Mutating a nanobody against an archaeal FlaD/E protein

The surface covered by this nanobody is made mostly of helices, with a short loop at one side, and it mixes aromatic and aliphatic side chains with charged ones. It belongs to an archaeal flagella protein FlaD/E domain-containing protein from Halobacteria, and the chain shown may be just one domain of that protein. All structures and outcomes here are computed rather than measured: each effect on binding is a prediction, made by scoring a modelled interface.

Target sequence: MSAEGEDRDARIEALGDRAREERERFDPPSDPDERALSYLREGLWPVLAVYIEARSSGERLSRAEHAALEDALNEWLELYALCYGVGIDSEFSVRETAELFVETHNIRDTAQLLTHVPARR

Starting nanobody: QVQLVESGGGLVQPGGSLRLSCAASGSLFSLNGMGWYRQAPGKQRELVAHITSGGTTKYADSVKGRFTISRDNAKNTVYLQMNSLKPEDTAVYYCNEDASQSWEVVAQFIDAFGSWGQGTQVTVSS

Modelled complex:
Amino acid sequence: MSAEGEDRDARIEALGDRAREERERFDPPSDPDERALSYLREGLWPVLAVYIEARSSGERLSRAEHAALEDALNEWLELYALCYGVGIDSEFSVRETAELFVETHNIRDTAQLLTHVPARR
Amino acid sequence: QVQLVESGGGLVQPGGSLRLSCAASGSLFSLNGMGWYRQAPGKQRELVAHITSGGTTKYADSVKGRFTISRDNAKNTVYLQMNSLKPEDTAVYYCNEDASQSWEVVAQFIDAFGSWGQGTQVTVSS
């Protein structure tokens, strides 16, 4: 395993561990938008960044890495939805999510388009 | 929530130097990249310097050779040493903790994340 592959594995593991820790201590926020944005910035975007970096470098993610990224992706999206009081059973593809993000250039719009949370007025 | 506090800006004459600091509160600083950005009045925010978690640095062409980014993981702090300052370097400077280790990804999605700190003003004039 190269030094760069070892760094990537650590990033993926940390993202999944953080999501699990956050879920265990989750308490509904008084400001849903602020907390939701923090989850997107600190959880969802880092997951997408790992995927986009691998794509850009031409390096393929292993099957295990890809699965771990998708698990983390969906855990962060579930936390995002919980900020608004909505439970979702999130099973989105990391590839499709990254493609949508590239099109929107906006992490919040991406999450809302995928999850429909919060509901549009 | 990660909080980032920029400091070290000021008024300097052309050819002068400043050292900016950015203290991050928080959690996974050592695994993230860090970036310095700037925004001049009426212009879009641009990535000026980026340092990976492993210490690899990249710079915008306009500052290459004059600016140096560094990090101290023990203090959760990133620095920007700015030498040979020019009037066109006048801007508000911001730091940000970046999940991406790639200059190209960070530069492409600068505005994707919504919120920035107050920044620190750098003014270069006679």

Residues are numbered sequentially along each chain, without an antibody numbering scheme. The starting design meets the target mainly through CDR3, its third binding loop. The binder's Val105, Phe109, Ala112 and Phe113 together cover a hydrophobic patch that includes the target's Trp45, Ile52, Phe101, Val102 and Ile107. The binder's Ser100 and the backbone of its Gln101 hydrogen-bond to the target's Glu53. Binder Ala99 rests on target Pro46, and its backbone bonds to target Arg11. From the framework, the backbone of Val2 bonds to target Glu42.

Every mutation is made in the nanobody, and each mutant is built from the running best and compared with it. At the outset, the running best is the starting design.

Ser100→His, in CDR3, scores far below the starting design. The serine offers a small hydroxyl to the target's Glu53, whereas the histidine mutant cannot be placed on the target with confidence, so its contacts are unknown. Histidine can also donate a hydrogen bond, but its ring needs much more room. A reasonable inference is that the space beside the target's Trp45, Ala49 and Glu53 is too tight for it.

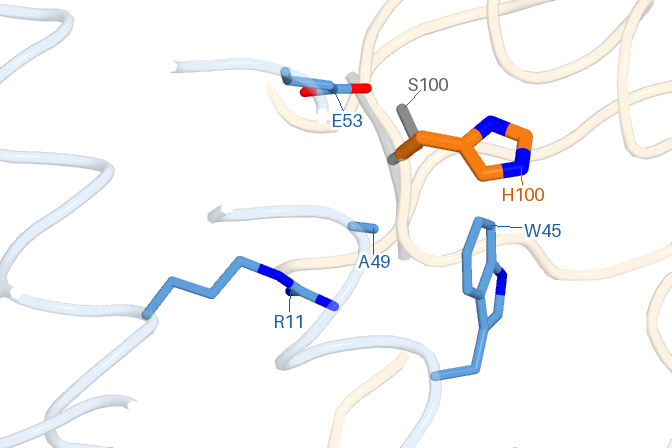
Ser100→His is shown with the old side chain in gray, the new one in orange, and the target's Arg11, Trp45, Ala49 and Glu53 in blue. Each close-up shows one of several predicted models, with close polar atoms joined by dashes; the text follows the consensus of the predictions, so the two can differ.

The CDR3 mutant Gln101→Asn/Phe109→Met/Ser115→Tyr scores below the starting design. Before the change, binder Gln101 bonds through its backbone to target Glu53, Phe109 lies against the target's Phe101, Val102 and His105, and Ser115 only brushes target Arg41. Afterwards there is no reliable model of the complex. Exchanging a flat aromatic ring for a flexible methionine could loosen the hydrophobic contact, but the shorter amide or the bulky tyrosine might equally be responsible. Mutations made together cannot be judged separately.

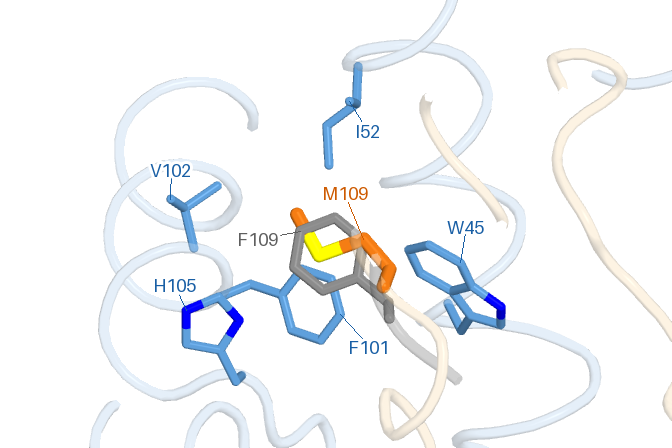
Phe109→Met is shown beside the target's Trp45, Ile52, Phe101, Val102 and His105.

With Ala112→Val, also in CDR3, the design scores far above the starting design. Alanine reaches only the target's Phe101. Valine touches target Trp45 and Ile107 as well, and its backbone forms a hydrogen bond with the backbone of Ile107. The neighbors benefit too: binder Asp98 gains a hydrogen bond to target Trp45, and binder Phe113 now reaches target Leu37 and Leu40. The added methyl groups probably fill a hydrophobic hollow that alanine leaves partly empty, and the branched side chain may favor an extended backbone suited to pairing with the target. This mutant becomes the running best.

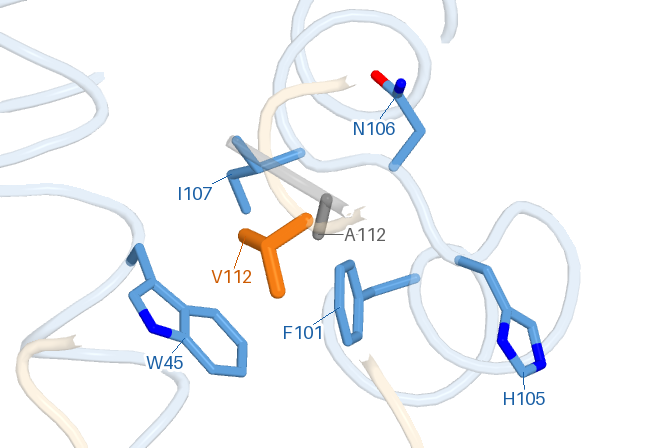
Ala112→Val is shown with the target's Trp45, Phe101, His105, Asn106 and Ile107.

Phe109→Leu scores far below the running best. The phenylalanine sits against the target's Phe101, Val102 and His105, and with leucine in its place the predicted binding arrangement becomes uncertain. Leucine is strongly hydrophobic, but it is shorter and has no flat face to offer to neighboring rings. This position seems to need the size or shape of phenylalanine, a reading that also fits the earlier mutant containing methionine. Phe109 stays.

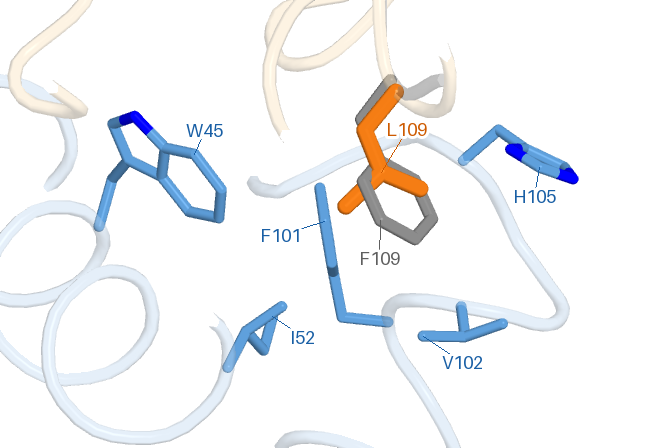
Phe109→Leu is shown among the target's Trp45, Ile52, Phe101, Val102 and His105.

Ser100→Ala scores above the running best. The serine's hydrogen bond to target Glu53 disappears, and the alanine makes only light contact with the target's Trp45, Ala49 and Glu53. Meanwhile, the backbone of binder Ser102 picks up a hydrogen bond to Glu53, so the carboxylate finds another partner. A hydroxyl pays a price for leaving water, and here its bond may not repay that price. Together with the histidine result, this suggests a close space best served by a small nonpolar group. Ala100 is carried forward alongside Val112.

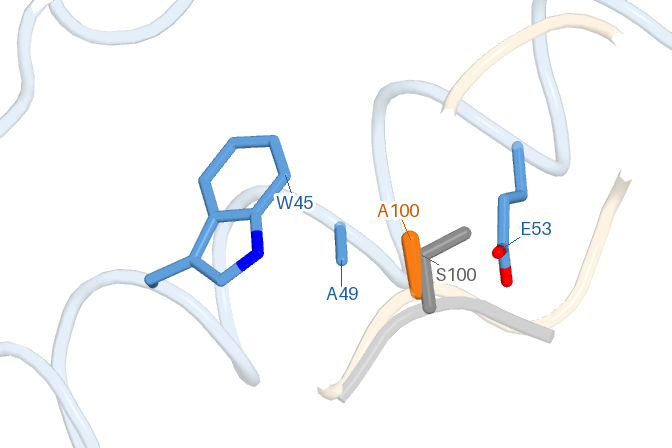
Ser100→Ala is shown next to the target's Trp45, Ala49 and Glu53.

At the same position, Ala100→Asp scores far below the running best. The aspartate leaves the target's Trp45, Ala49 and Glu53 and only grazes target Arg11. Binder Gln101 gains contact with target Ala49 but loses its backbone bond to Glu53. Binder Ser102 no longer rests against Glu53, and the bond from binder Asp98 to target Trp45 is gone. Repulsion between the new carboxylate and Glu53 is a likely cause. The residues seen at position 100 all fit a preference for something small and uncharged.

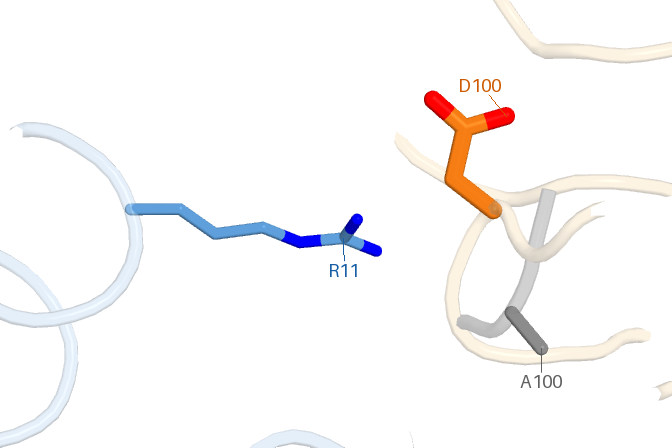
Ala100→Asp is shown near the target's Arg11, with the old binder laid onto the new pose.

Ser115→Thr, at the end of CDR3, scores about level with the running best. Serine makes only glancing contact with target Arg41, while threonine forms a hydrogen bond to it. Both residues carry a hydroxyl, and the extra methyl may help to orient it. A new bond need not improve predicted binding, however, perhaps because water serves an arginine nearly as well. The running best keeps its serine.

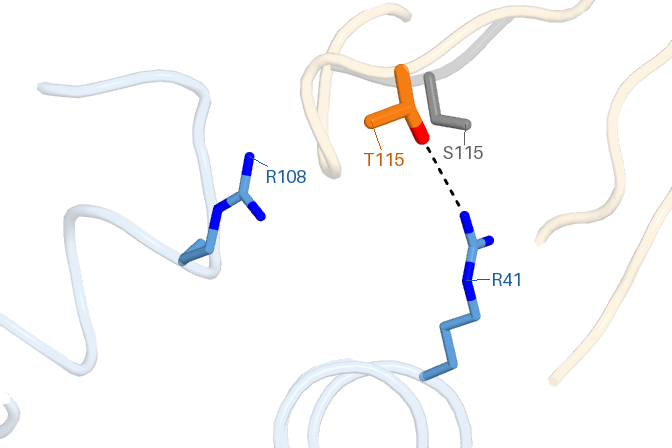
Ser115→Thr is shown with the target's Arg41 and Arg108.

The combination Leu31→Glu/Gly54→Lys/Ser115→Thr scores above the running best. In CDR1, Leu31 has no lasting contact with the target, but the glutamate replacing it forms a salt bridge with target Arg18. In CDR2, Gly54 is likewise out of contact, and the lysine just reaches target Asp7. Thr115 again bonds to target Arg41.

Since the threonine makes little difference alone, the gain probably involves the new charges, each of which lies near an opposite charge on the target. The salt bridge is the more convincing contact, but neither Glu31 nor Lys54 is tested on its own. All three mutations enter the running best.

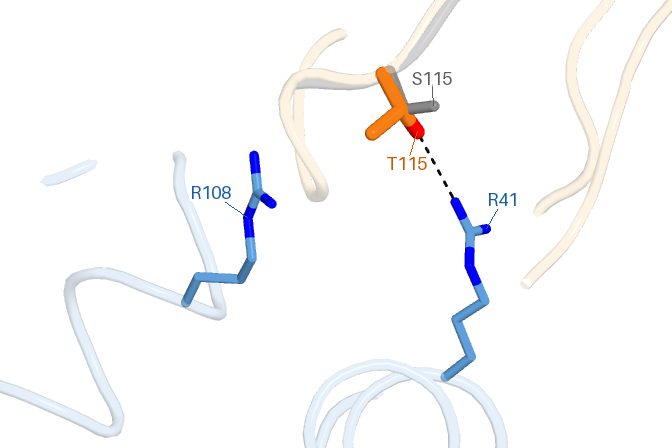
Ser115→Thr, one mutation of this combination, is shown with the target's Arg41 and Arg108.

Leu28→Val, in CDR1, leaves the design scoring about the same as the running best. Leucine leans on the target's Glu42, and the shorter valine has no consistent contact, while binder Gln1 comes to rest against target Glu34. Either the leucine's contact with a charged residue is worth little, or the new contact offsets its loss. Leu28 is retained.

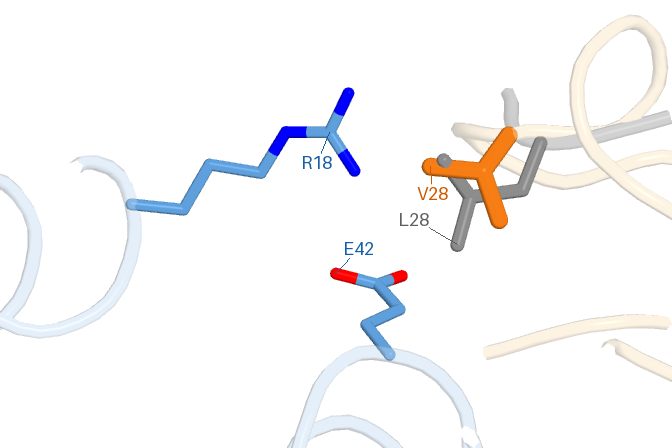
Leu28→Val is shown near the target's Arg18 and Glu42.

Glu31→Trp/Gln101→Asn/Val112→Trp scores far below the running best. Binder Trp31 lies against the target's Ala10 and Arg11, giving up the salt bridge to Arg18. Asn101 keeps the backbone bond to target Glu53. Trp112 still touches the target's Trp45, Phe101 and Ile107, but it lacks valine's backbone pairing with Ile107. Binder Phe113 also comes away from target Leu37 and Leu40, and binder Leu28 from target Glu42.

New contacts, including a bond from binder Asn96 to target Arg41, do not compensate. Tryptophan may be too large for the hollow at position 112, and the lost salt bridge may matter as well, but this mutant cannot divide the cost among its mutations.

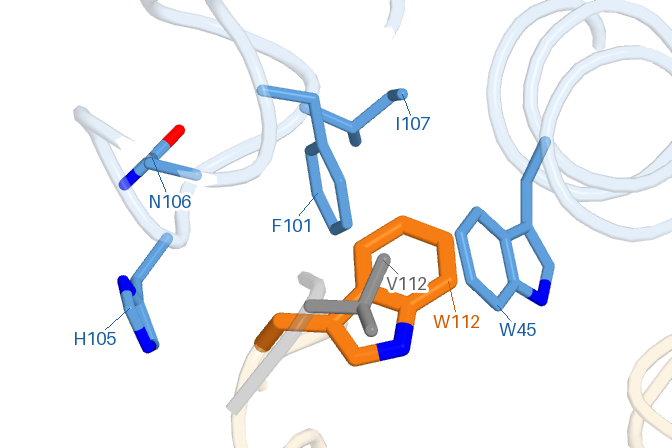
Val112→Trp is shown with the target's Trp45, Phe101, His105, Asn106 and Ile107.

Asp111→Gln, in CDR3, scores far below the running best. The aspartate only skims the target's His105 and Asn106, and the glutamine skims His105 alone, so direct contacts explain little. The more telling change is next door, where binder Val112 loses its backbone bond to target Ile107. Binder Val2 also loses touch with target Arg41, although the backbone of Ala99 regains its starting bond to target Arg11. Position 111 may help to hold the loop in shape, a job that a longer side chain could do poorly.

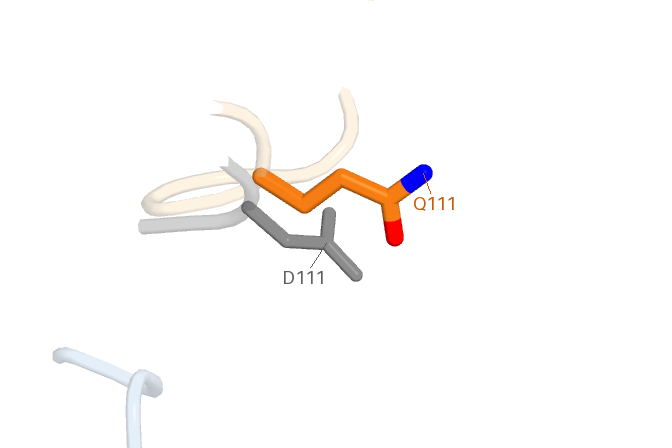
Asp111→Gln is shown with no target residue close enough to be drawn.

Ala99→Trp, earlier in CDR3, also scores far below the running best. Alanine rests on target Pro46. Tryptophan spreads over the target's Arg41, Glu42 and Pro46 and makes a backbone bond to Arg11, but the nanobody shifts on the target. Binder Val105 and Phe109 gain contacts, while Glu31 loses its salt bridge to target Arg18, and binder Val2 and Leu28 part from target Arg41 and Glu42. The large ring apparently fits only by displacing the binder, so its local gains come at a cost elsewhere.

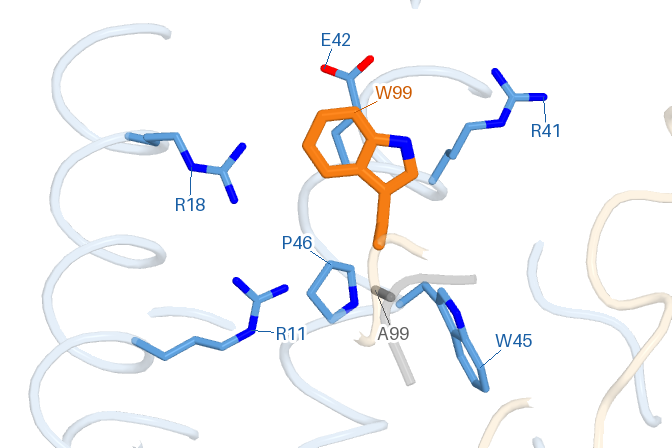
Ala99→Trp is shown with the target's Arg11, Arg18, Arg41, Glu42, Trp45 and Pro46.

The CDR3 mutation Val105→Arg gives a design that scores far below the running best. Valine nestles against the target's Trp45, Ile52 and Glu53. Arginine forms a salt bridge with Glu53 and touches target Ser56, but it abandons Trp45 and Ile52. Binder Gln101 and Ser102 also lose their backbone bonds to Glu53. The arginine seems to compete for a carboxylate that already has good partners, while leaving hydrophobic surface uncovered. This differs from position 31, where a salt bridge replaces no existing contact.

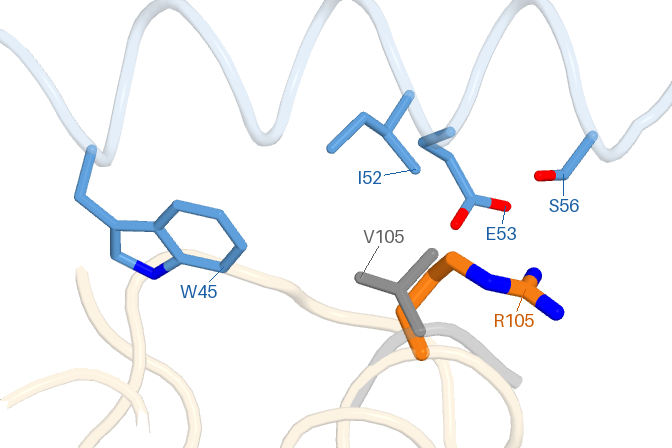
Val105→Arg is shown with the target's Trp45, Ile52, Glu53 and Ser56.

Asp111→Thr scores far below the running best. The aspartate's light contact with target His105 and Asn106 vanishes and, as with glutamine, binder Val112 loses its backbone pairing with target Ile107. Binder Val105 also leaves target Ile52, and Thr115 loses its bond to target Arg41, while the bond from binder Ala99 to target Arg11 returns. Threonine is short, so length alone cannot explain both results at position 111. Its branching next to the backbone may disturb the loop in a different way.

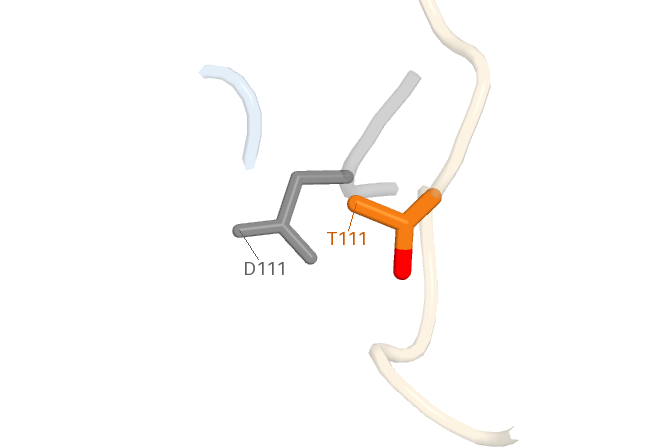
Asp111→Thr is shown on its own, as no target residue lies near enough to be drawn.

Ser102→Gly, in CDR3, scores below the running best. Serine both rests against target Glu53 and bonds to it through the backbone. Glycine preserves the bond but loses the close contact, and binder Val105 slips off target Trp45. Glycine allows the backbone more freedom, so the loop may be less firmly organized around Glu53. Ser102 stays.

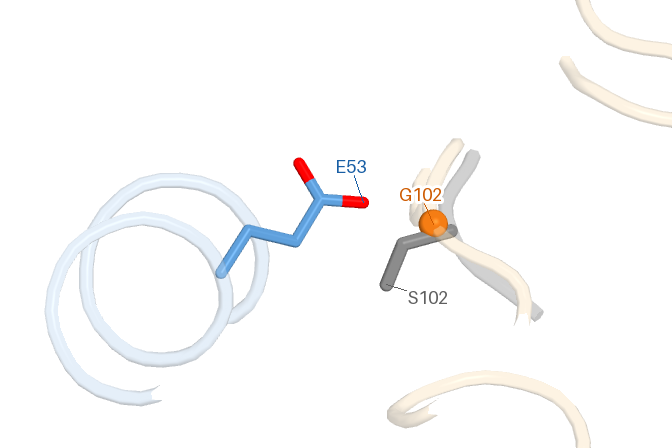
Ser102→Gly is shown beside the target's Glu53.

Asp111→Asn scores roughly level with the running best. Asparagine makes the same faint contact with target His105 and Asn106 as aspartate, and the rest of the interface is undisturbed. The negative charge therefore appears dispensable. Aspartate and asparagine share a short side chain ending in a flat polar group, a geometry that often supports turns and that neither glutamine nor threonine reproduces. Shape is thus the likeliest requirement at this position. The running best keeps Asp111.

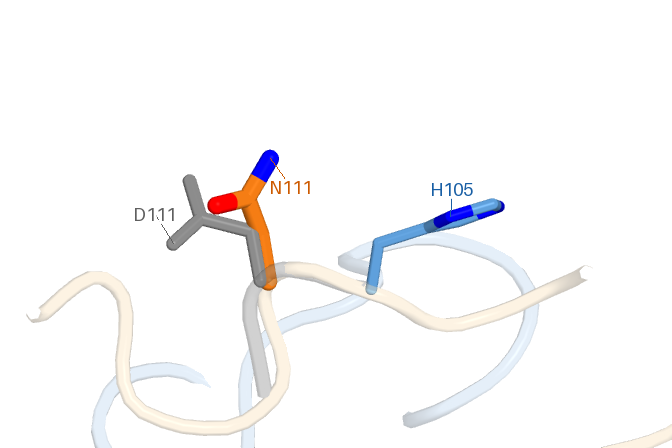
Asp111→Asn is shown near the target's His105.

Ala99→Ser scores below the running best. Both side chains rest on target Pro46, and the contacts do not explain the difference. One possibility is that the hydroxyl sits against the nonpolar proline ring without a hydrogen-bond partner. Taken with the tryptophan result, this suggests that position 99 suits a residue that is both small and nonpolar.

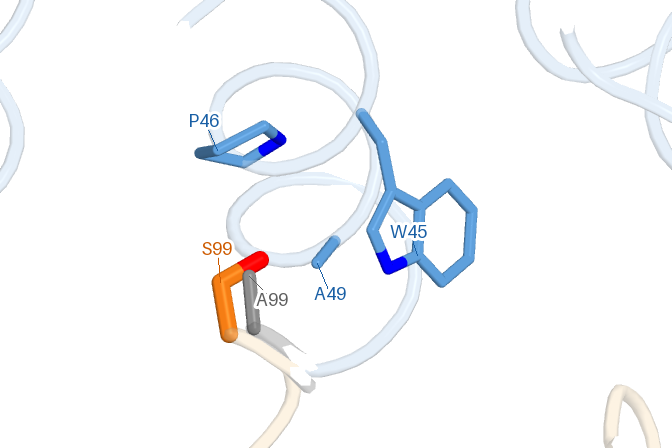
Ala99→Ser is shown with the target's Trp45, Pro46 and Ala49.

The best design overall carries Leu31→Glu/Gly54→Lys/Ser100→Ala/Ala112→Val/Ser115→Thr. It scores far above the starting design, and its interface is predicted with confidence.

Final nanobody: QVQLVESGGGLVQPGGSLRLSCAASGSLFSENGMGWYRQAPGKQRELVAHITSKGTTKYADSVKGRFTISRDNAKNTVYLQMNSLKPEDTAVYYCNEDAAQSWEVVAQFIDVFGTWGQGTQVTVSS

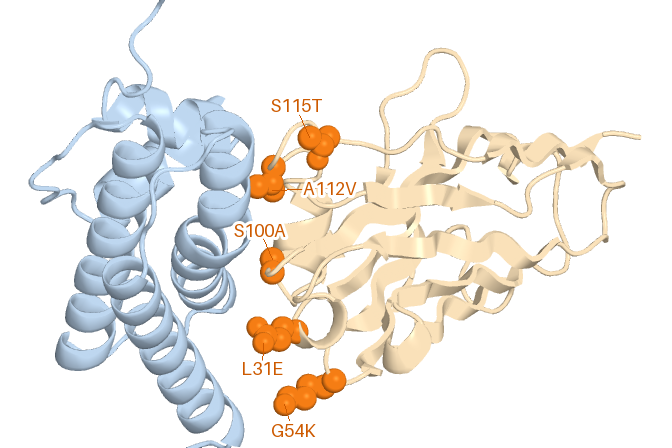
The whole final complex is shown with the target in pale blue, the binder in pale orange, and the side chains that differ from the start as orange spheres.

For this target, the predictions favor a CDR3 that closely fits the hydrophobic patch around the target's Trp45, Phe101 and Ile107. In the binder, that means valine at 105, the aromatic ring of Phe109, and valine at 112 with its backbone paired to target Ile107. Binder Phe113, which is never varied, extends the contact to target Leu37 and Leu40. Position 111 is best left as aspartate or asparagine, apparently to support this stretch of the loop. Alanine is favored at binder positions 99 and 100, and serine over glycine at 102, with the backbones of residues 101 and 102 bonding to target Glu53.

Around this core, the predictions favor Glu31 facing target Arg18 and Lys54 near target Asp7, though only as part of a combination. Binder position 28 accepts leucine or valine, and 115 accepts serine or threonine. They disfavor bulk at 99 or 100, a hydroxyl at either, a negative charge at 100, arginine at 105, leucine at 109, and glutamine or threonine at 111. A new contact is expected to help most when it leaves the hydrophobic fit and the backbone hydrogen bonds intact.